Biochemist: One helical serine stands out in this site, hydrogen-bonded by the binder through both its side chain and its backbone. It belongs to archaeal ribonuclease P protein component 2, and the binder is a nanobody.

Target: MILPSSRHKKRYIYFEVISDEKVFKDEVKKGIYDTALRFLGEDGFSKAGIQIVNDNIIRVDSQYKDTMIAVLSLVRRIGEKQIVINTLKTSGSIKKLAKNEVLKKDGKRFSQ

Starting nanobody: EVQLVESGGGLVQAGGSLRLSCVASGINDRTSAIAWYRQPPGNERDWVATIASGEKRIADSVKGRFTVSRDNAKNTLYLQMNSLEPEDTATYYCWDLIRKIWGQGTLVTVSS

Structure prediction before any mutation:
Amino acid sequence: MILPSSRHKKRYIYFEVISDEKVFKDEVKKGIYDTALRFLGEDGFSKAGIQIVNDNIIRVDSQYKDTMIAVLSLVRRIGEKQIVINTLKTSGSIKKLAKNEVLKKDGKRFSQ
Amino acid sequence: EVQLVESGGGLVQAGGSLRLSCVASGINDRTSAIAWYRQPPGNERDWVATIASGEKRIADSVKGRFTVSRDNAKNTLYLQMNSLEPEDTATYYCWDLIRKIWGQGTLVTVSS
């Protein structure tokens, strides 16, 4: 039996959220999904395979990596709050992103 | 057919300026959601700027030095690059978010 997941290449995008105000994780998730749906439409949104796999990592179908980075750059508001989402790194392996997040702790790391 | 063509790259000394162009041909409305990326030698493509529906975003690493603009009459996007540094050396690409189309790229080399 062929494993379906082995036929779909995935990319993981590590991002940070910058805001002057507290922004909750669910608000960020909704803002990302709403923005992606607005720019990609229902068909593109479905094909992108967007999944927020933890607070700061998004999994997408690999051919949508650059699209999703651009979409993240367009997220500006969550409700009344102004935010900026910066893409910091991408990888085909979530393990590499988690390791790099720990190694970059003395830099900027923002929770939502 | 639909194509994105970048131009304006070249060799420039550190501190110099270049203006890149991205011309969209074959469609009239495809400049509405375009991003600039760059690929340094031996590295993955990094996001630089996005322009969509009147929104503009610039990567923090080049903020204050690069600006993005658009001429809708010519279906052309511009990336103005000032105060260039050797680290800006890369092939610069434009990317259509909706059609997932890359241009062929234009090489920028910044010498120290």
């Amino acid at each position: 039996m062929i494993l379906p997941s082995s036929r779909h290449k995935k990319r993981y995008i590590y991002f940070e959220v910058i805001s002057d105000e507290k922004v909750f994780k669910d608000e960020v998730k909704k803002g990302i999904y709403d923005t992606a749906l607005r720019f990609l439409g229902e068909d593109g949104f479905s094909k992108a395979g967007i999944q927020i796999v933890n607070d700061n990592i998004i999994r997408v179908d690999s051919q949508y990596k650059d699209t999703m980075i651009a979409v993240l750059s367009l997220v500006r508001r969550i409700g009344e709050k102004q935010i900026v989402i910066n893409t910091l790194k991408t990888s085909g392996s979530i393990k590499k992103l988690a390791k790099n997040e720990v190694l970059k702790k003395d830099g900027k790391r923002f929770s939502q | 057919e639909v194509q994105l063509v970048e131009s304006g790259g070249g060799l420039v000394q550190a501190g110099g300026s270049l203006r890149l162009s991205c011309v969209a041909s074959g469609i009239n409305d495809r400049t509405s959601a375009i991003a600039w990326y760059r690929q340094p030698p031996g590295n993955e493509r990094d996001w630089v700027a996005t322009i969509a529906s009147g929104e503009k975003r610039i990567a923090d690493s080049v903020k204050g030095r690069f600006t993005v603009s658009r001429d809708n009459a010519k279906n052309t996007l511009y990336l103005q690059m000032n105060s260039l540094e050797p680290e800006d050396t890369a092939t610069y690409y434009c990317w259509d978010l909706i059609r997932k189309i890359w241009g062929q790229g234009t090489l920028v080399t910044v010498s120290s």

Structural biologist: That is the target's S73. Numbering is sequential along each chain, without an antibody scheme. Every structure here, and every gain, loss or tie, is a computed estimate, not a measurement.

Biochemist: What about A to P at position 33 with S to F at position 53 of the binder?

Structural biologist: A33, in CDR1, has no stable contact, and S53, in CDR2, grazes the target's F39. The pair ranks lower. No reliable pose emerges, so the cause is unclear.

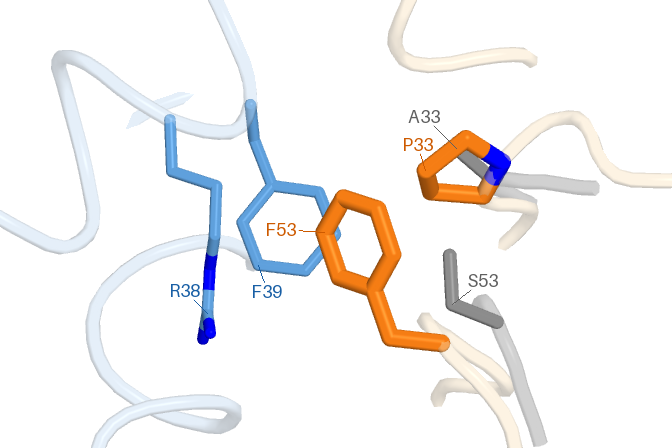
A to P at 33 and S to F at 53, overlaid on the earlier pose near R38 and F39, with old side chains gray, new ones orange and target residues blue. Here and below, any dashes link polar atoms that lie close in one sampled model; the text goes by what most predictions agree on, which may be fewer bonds.

Biochemist: And E to Y at position 55 with R to I at position 57?

Structural biologist: In CDR2, E55 forms a salt bridge with the target's R76, and R57 hydrogen-bonds to the S73 backbone. The predicted effect is strongly negative. Placement becomes uncertain, perhaps because neither replacement can keep those interactions.

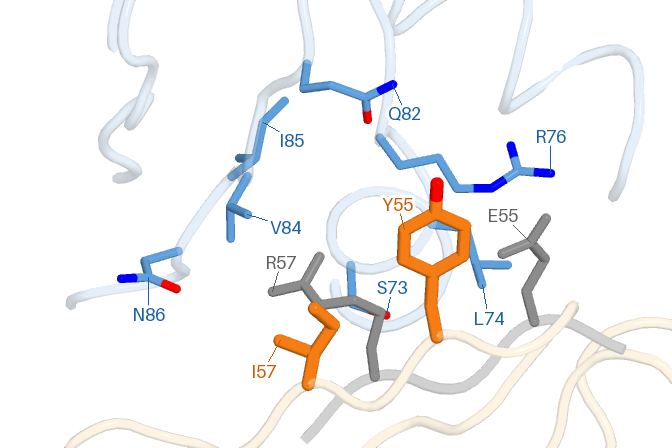
E to Y at 55 and R to I at 57, near S73, L74 and R76.

Biochemist: Suppose it is E to P at position 55, again with R to I at position 57.

Structural biologist: The same links to R76 and S73 are at stake. This ranks lower, with no trustworthy pose. Both pairs include I57, but neither isolates it.

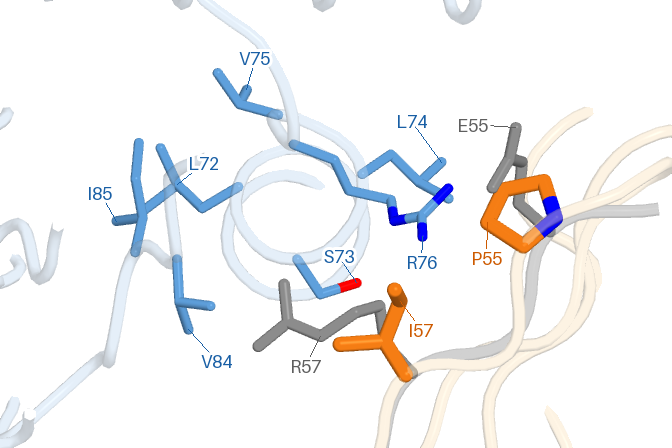
E to P at 55 and R to I at 57, near S73 and R76.

Biochemist: How about S to F at position 53 with K to P at position 100?

Structural biologist: S53 brushes F39, while K100, in CDR3, lies against the target's Y64 and hydrogen-bonds to it. Together they are predicted to impair binding severely. The complex is too uncertain to show why.

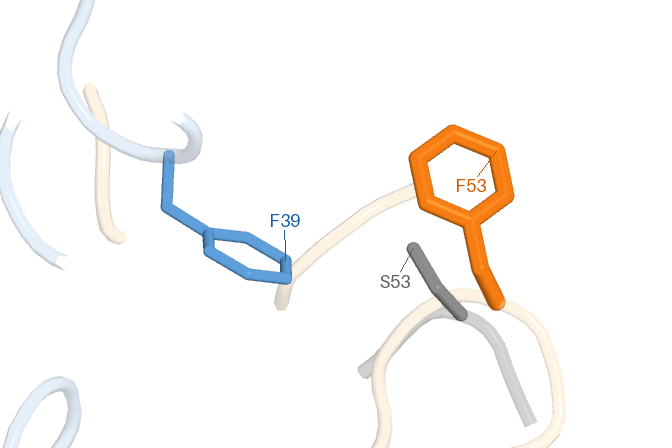
S to F at 53, beside F39.

Biochemist: Next is T to A at position 50 with E to Q at position 55.

Structural biologist: T50, in CDR2, hydrogen-bonds to S73 and touches the target's L74, and E55 pairs with R76. The variant ranks far lower and has no dependable pose. Losing the hydroxyl, the charge or both could be responsible.

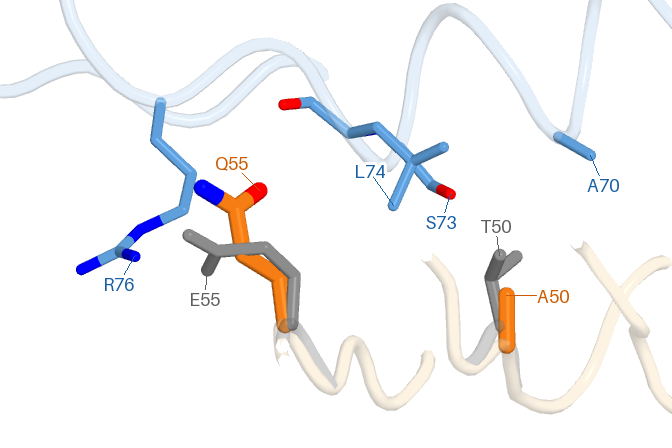
T to A at 50 and E to Q at 55, overlaid on the earlier pose near S73, L74 and R76.

Biochemist: What of T to V at position 50 with R to D at position 57?

Structural biologist: Both original residues hydrogen-bond to S73. Here the predicted effect is sharply negative, and the pose is unresolved. Valine lacks threonine's hydroxyl and aspartate cannot donate like arginine, so S73 may be left unsatisfied.

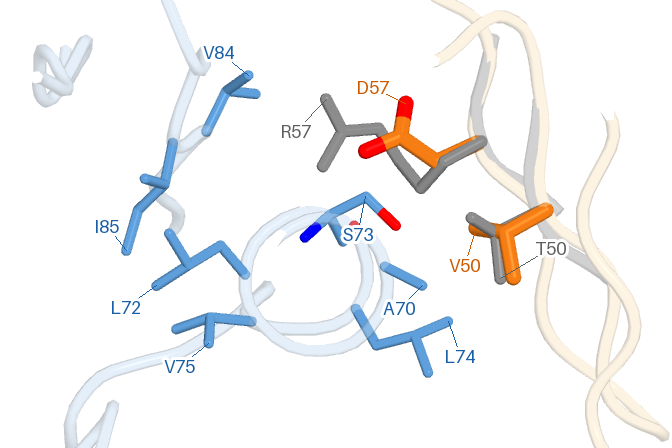
T to V at 50 and R to D at 57, overlaid on the earlier pose near S73 and L74.

Biochemist: And S to F at position 53 alone?

Structural biologist: The serine only skims F39. Replacing it ranks much lower, without a credible pose. This background apparently accommodates the ring poorly.

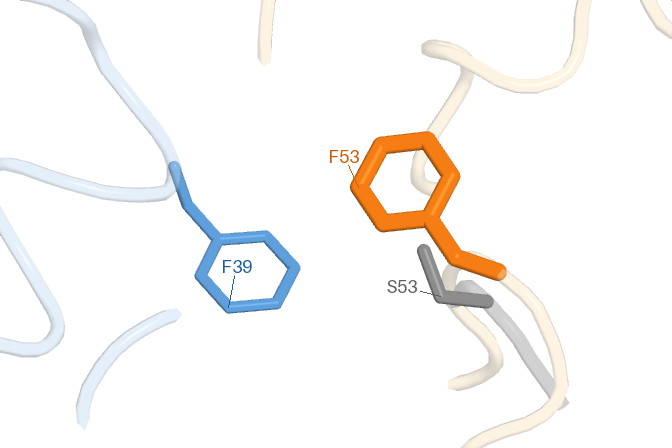
S to F at 53, with the target's F39.

Biochemist: Then K to P at position 100 alone?

Structural biologist: That removes the lysine bonded to Y64. The predicted effect is about neutral. Proline makes no lasting contact, and the binder's D60 loses its hydrogen bond to the target's N86, so both bonds look dispensable. The starting sequence remains the working design.

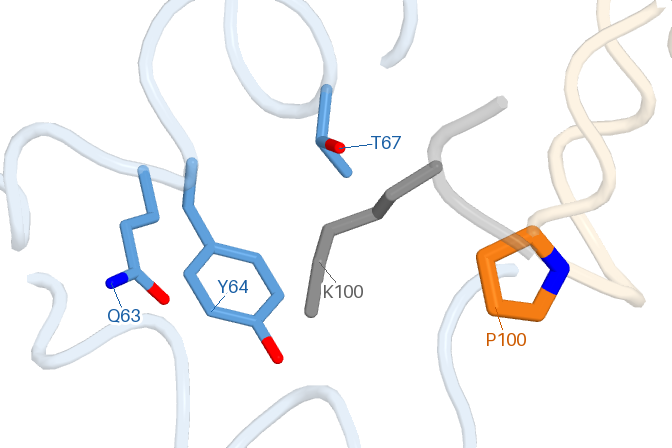
K to P at 100, near Q63, Y64 and T67.

Biochemist: What happens with E to D at position 55 and L to W at position 97?

Structural biologist: E55 reaches R76, and L97, in CDR3, rests on the target's A70. The step ranks far lower, with no settled pose. The shorter acid may fall short, or tryptophan may crowd the helix.

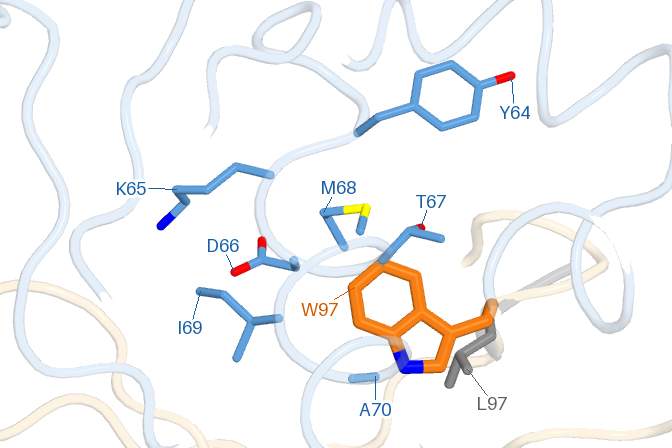
L to W at 97, overlaid on the earlier pose near T67 and A70.

Biochemist: Now S to F at position 53 with K to L at position 100.

Structural biologist: Again, S53 grazes F39 and K100 bonds to Y64. This combination is predicted to improve binding greatly and becomes the working design. F53 packs against F39, and L100 against the target's Q63 and Y64. The binder's R57 gains contact with L74, and its W95 a hydrogen bond to the target's T67. Gone are the E55–R76 and D60–N86 links and a salt bridge from binder E44 to target R11.

Nonpolar packing seems to outweigh those losses. Since F53 alone ranks far lower, it evidently depends on its background, and L100 is never tried alone.

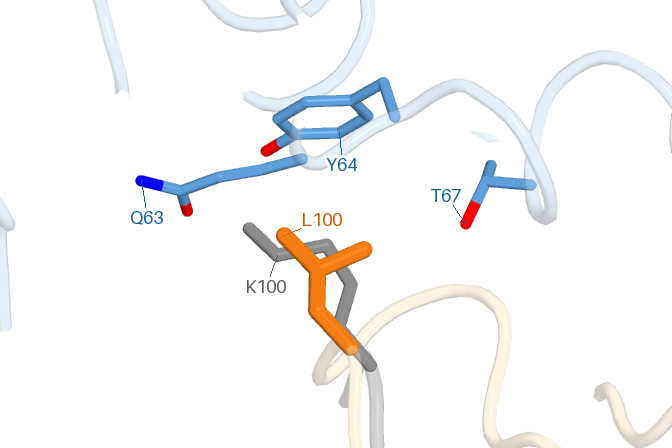
K to L at 100, near Q63, Y64 and T67.

Biochemist: From there, W to H at position 95?

Structural biologist: W95, in CDR3, lies against the target's D66 and hydrogen-bonds to T67. Histidine ranks much lower and leaves the pose in doubt. Its smaller ring probably cannot match the indole's reach and surface.

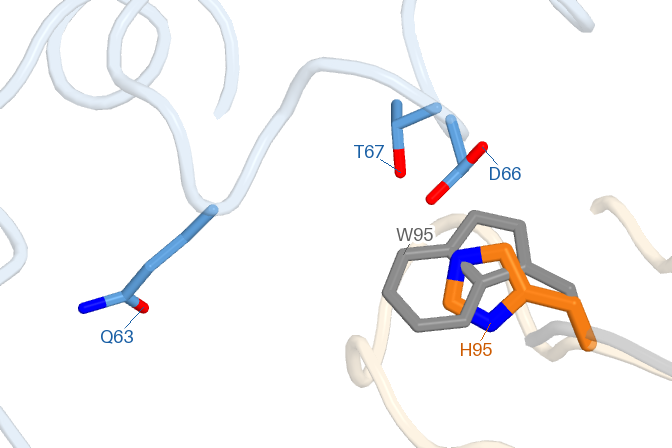
W to H at 95, overlaid on the earlier pose near D66 and T67.

Biochemist: What about F to L at position 53 with L to I at position 100?

Structural biologist: F53 meets F39, and L100 meets Q63 and Y64. The predicted effect is heavily negative, with no reliable pose. Both positions stay hydrophobic, so shape likely matters at one or both.

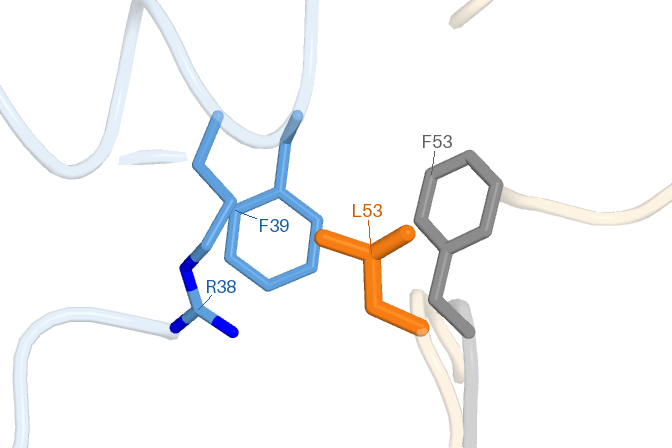
F to L at 53, overlaid on the earlier pose near R38 and F39.

Biochemist: And A to Y at position 52?

Structural biologist: A52, in CDR2, sits against F39. Tyrosine is predicted to impair binding greatly. No convincing pose results, perhaps because there is no room for a ring.

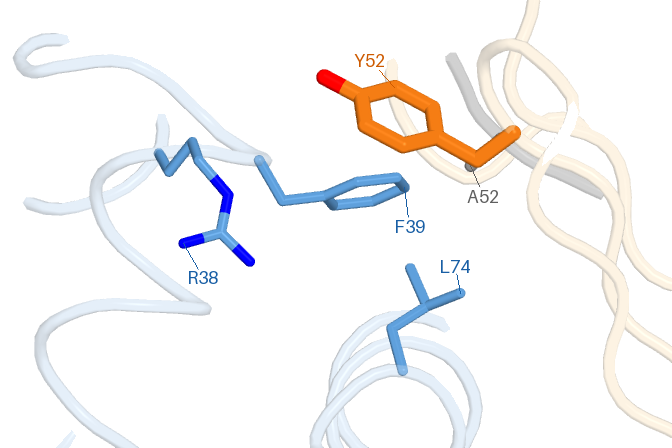
A to Y at 52, near R38, F39 and L74.

Biochemist: How does A to P at position 33 fare alone?

Structural biologist: The alanine has no persistent target contact. Proline ranks higher and joins the working design. It only brushes F39, which explains little. It may stiffen CDR1 usefully now that L100 is present, whereas with F53 and the original K100 it ranks below the start.

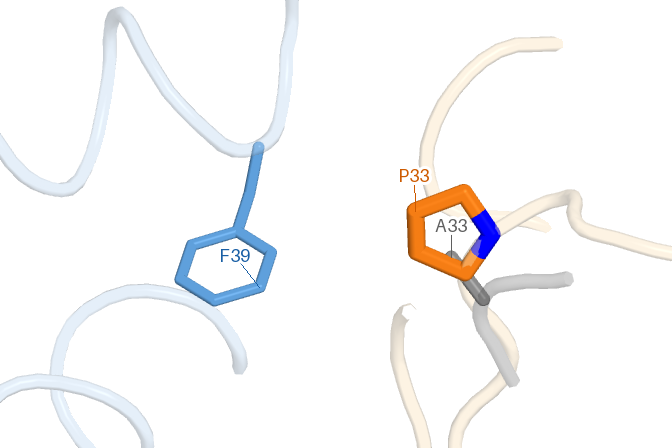
A to P at 33, beside F39.

Biochemist: Then D to V at position 29 with G to D at position 54?

Structural biologist: Neither D29 in CDR1 nor G54 in CDR2 steadily touches the target. The predicted effect is positive, and both substitutions carry forward. The new residues make no steady contact either, so contacts neither explain the gain nor assign it.

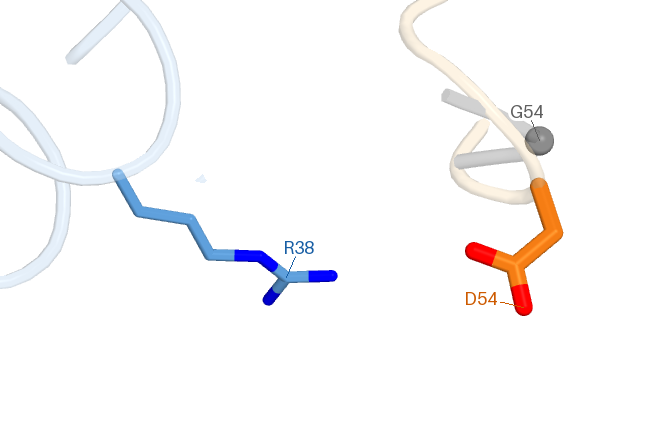
G to D at 54, near R38.

Biochemist: What about L to M at position 100?

Structural biologist: Leucine is nestled against Q63 and Y64. Methionine ranks far lower. It touches the same residues, but R57 loses a hydrogen bond it has by now formed with the L74 backbone. The flexible, unbranched chain may seat the binder differently, though the contacts hardly explain so large a drop.

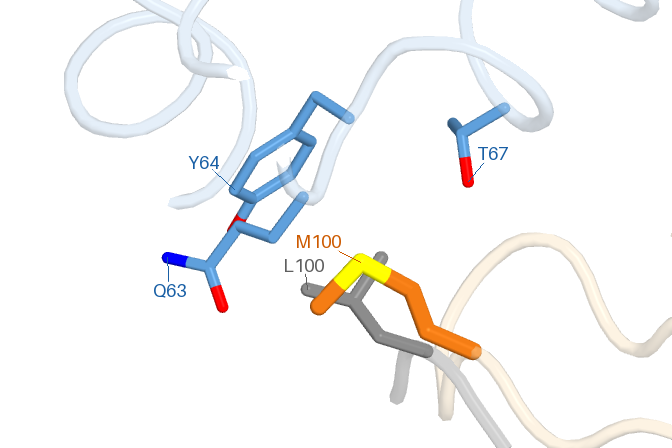
L to M at 100, near Q63, Y64 and T67.

Biochemist: And L to E at position 97 with L to S at position 100?

Structural biologist: L97 touches T67 and A70, with a backbone hydrogen bond to T67, and L100 covers Q63 and Y64. These substitutions are predicted to impair binding badly, and placement is uncertain. Polar replacements probably sacrifice that packing, though their shares cannot be separated.

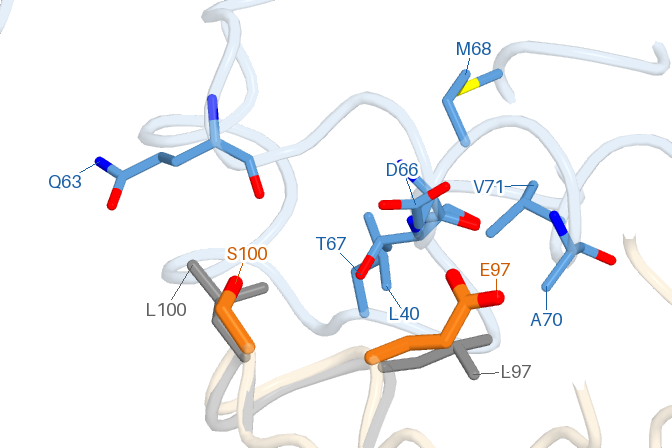
L to E at 97 and L to S at 100, overlaid on the earlier pose near Q63, T67 and A70.

Biochemist: What does R to Q at position 57 do?

Structural biologist: R57 hydrogen-bonds to the backbone of S73 and L74 and lies against both, close to the like-charged R76. Glutamine ranks about level, so arginine stays. Q57 still touches those residues but loses the hydrogen bonds, and A52 loses contact with L74. Relief from charge repulsion may offset this.

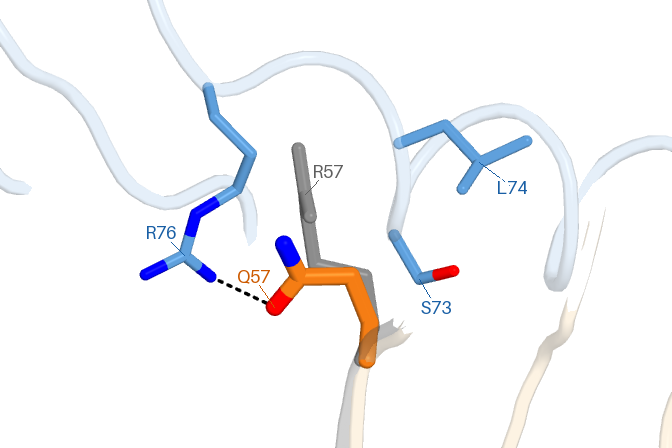
R to Q at 57, near S73, L74 and R76.

Biochemist: Which design is best overall?

Structural biologist: The one with V29, P33, F53, D54 and L100. It ranks far above the start, with a confidently predicted interface.

Final nanobody: EVQLVESGGGLVQAGGSLRLSCVASGINVRTSPIAWYRQPPGNERDWVATIAFDEKRIADSVKGRFTVSRDNAKNTLYLQMNSLEPEDTATYYCWDLIRLIWGQGTLVTVSS

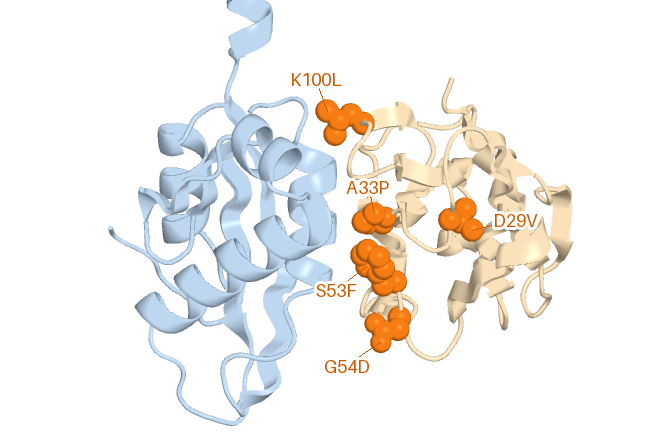
The final complex, with the target pale blue, the binder pale orange and changed side chains as orange spheres.

Biochemist: So what does this target want?

Structural biologist: The predictions favor closely fitted packing over its helices and the adjoining loop. That means aromatic F53 against F39 together with L100 against Q63 and Y64, a small residue at 52, and tryptophan at 95 by D66 and T67. Proline suits 33 in that setting. Position 57 accepts arginine or glutamine along S73 and L74.

T50's hydroxyl at S73 and L97 on A70 look worth keeping, though neither is changed alone. Binder I98 on target L40, and framework Y37 and W102 on D66 and W47 on I69 and S73, complete the interface but go untested.

The predictions argue against tyrosine at 52, histidine at 95, methionine at 100, and F53 while 100 is lysine or proline. The starting salt bridges appear expendable once the packing is in place.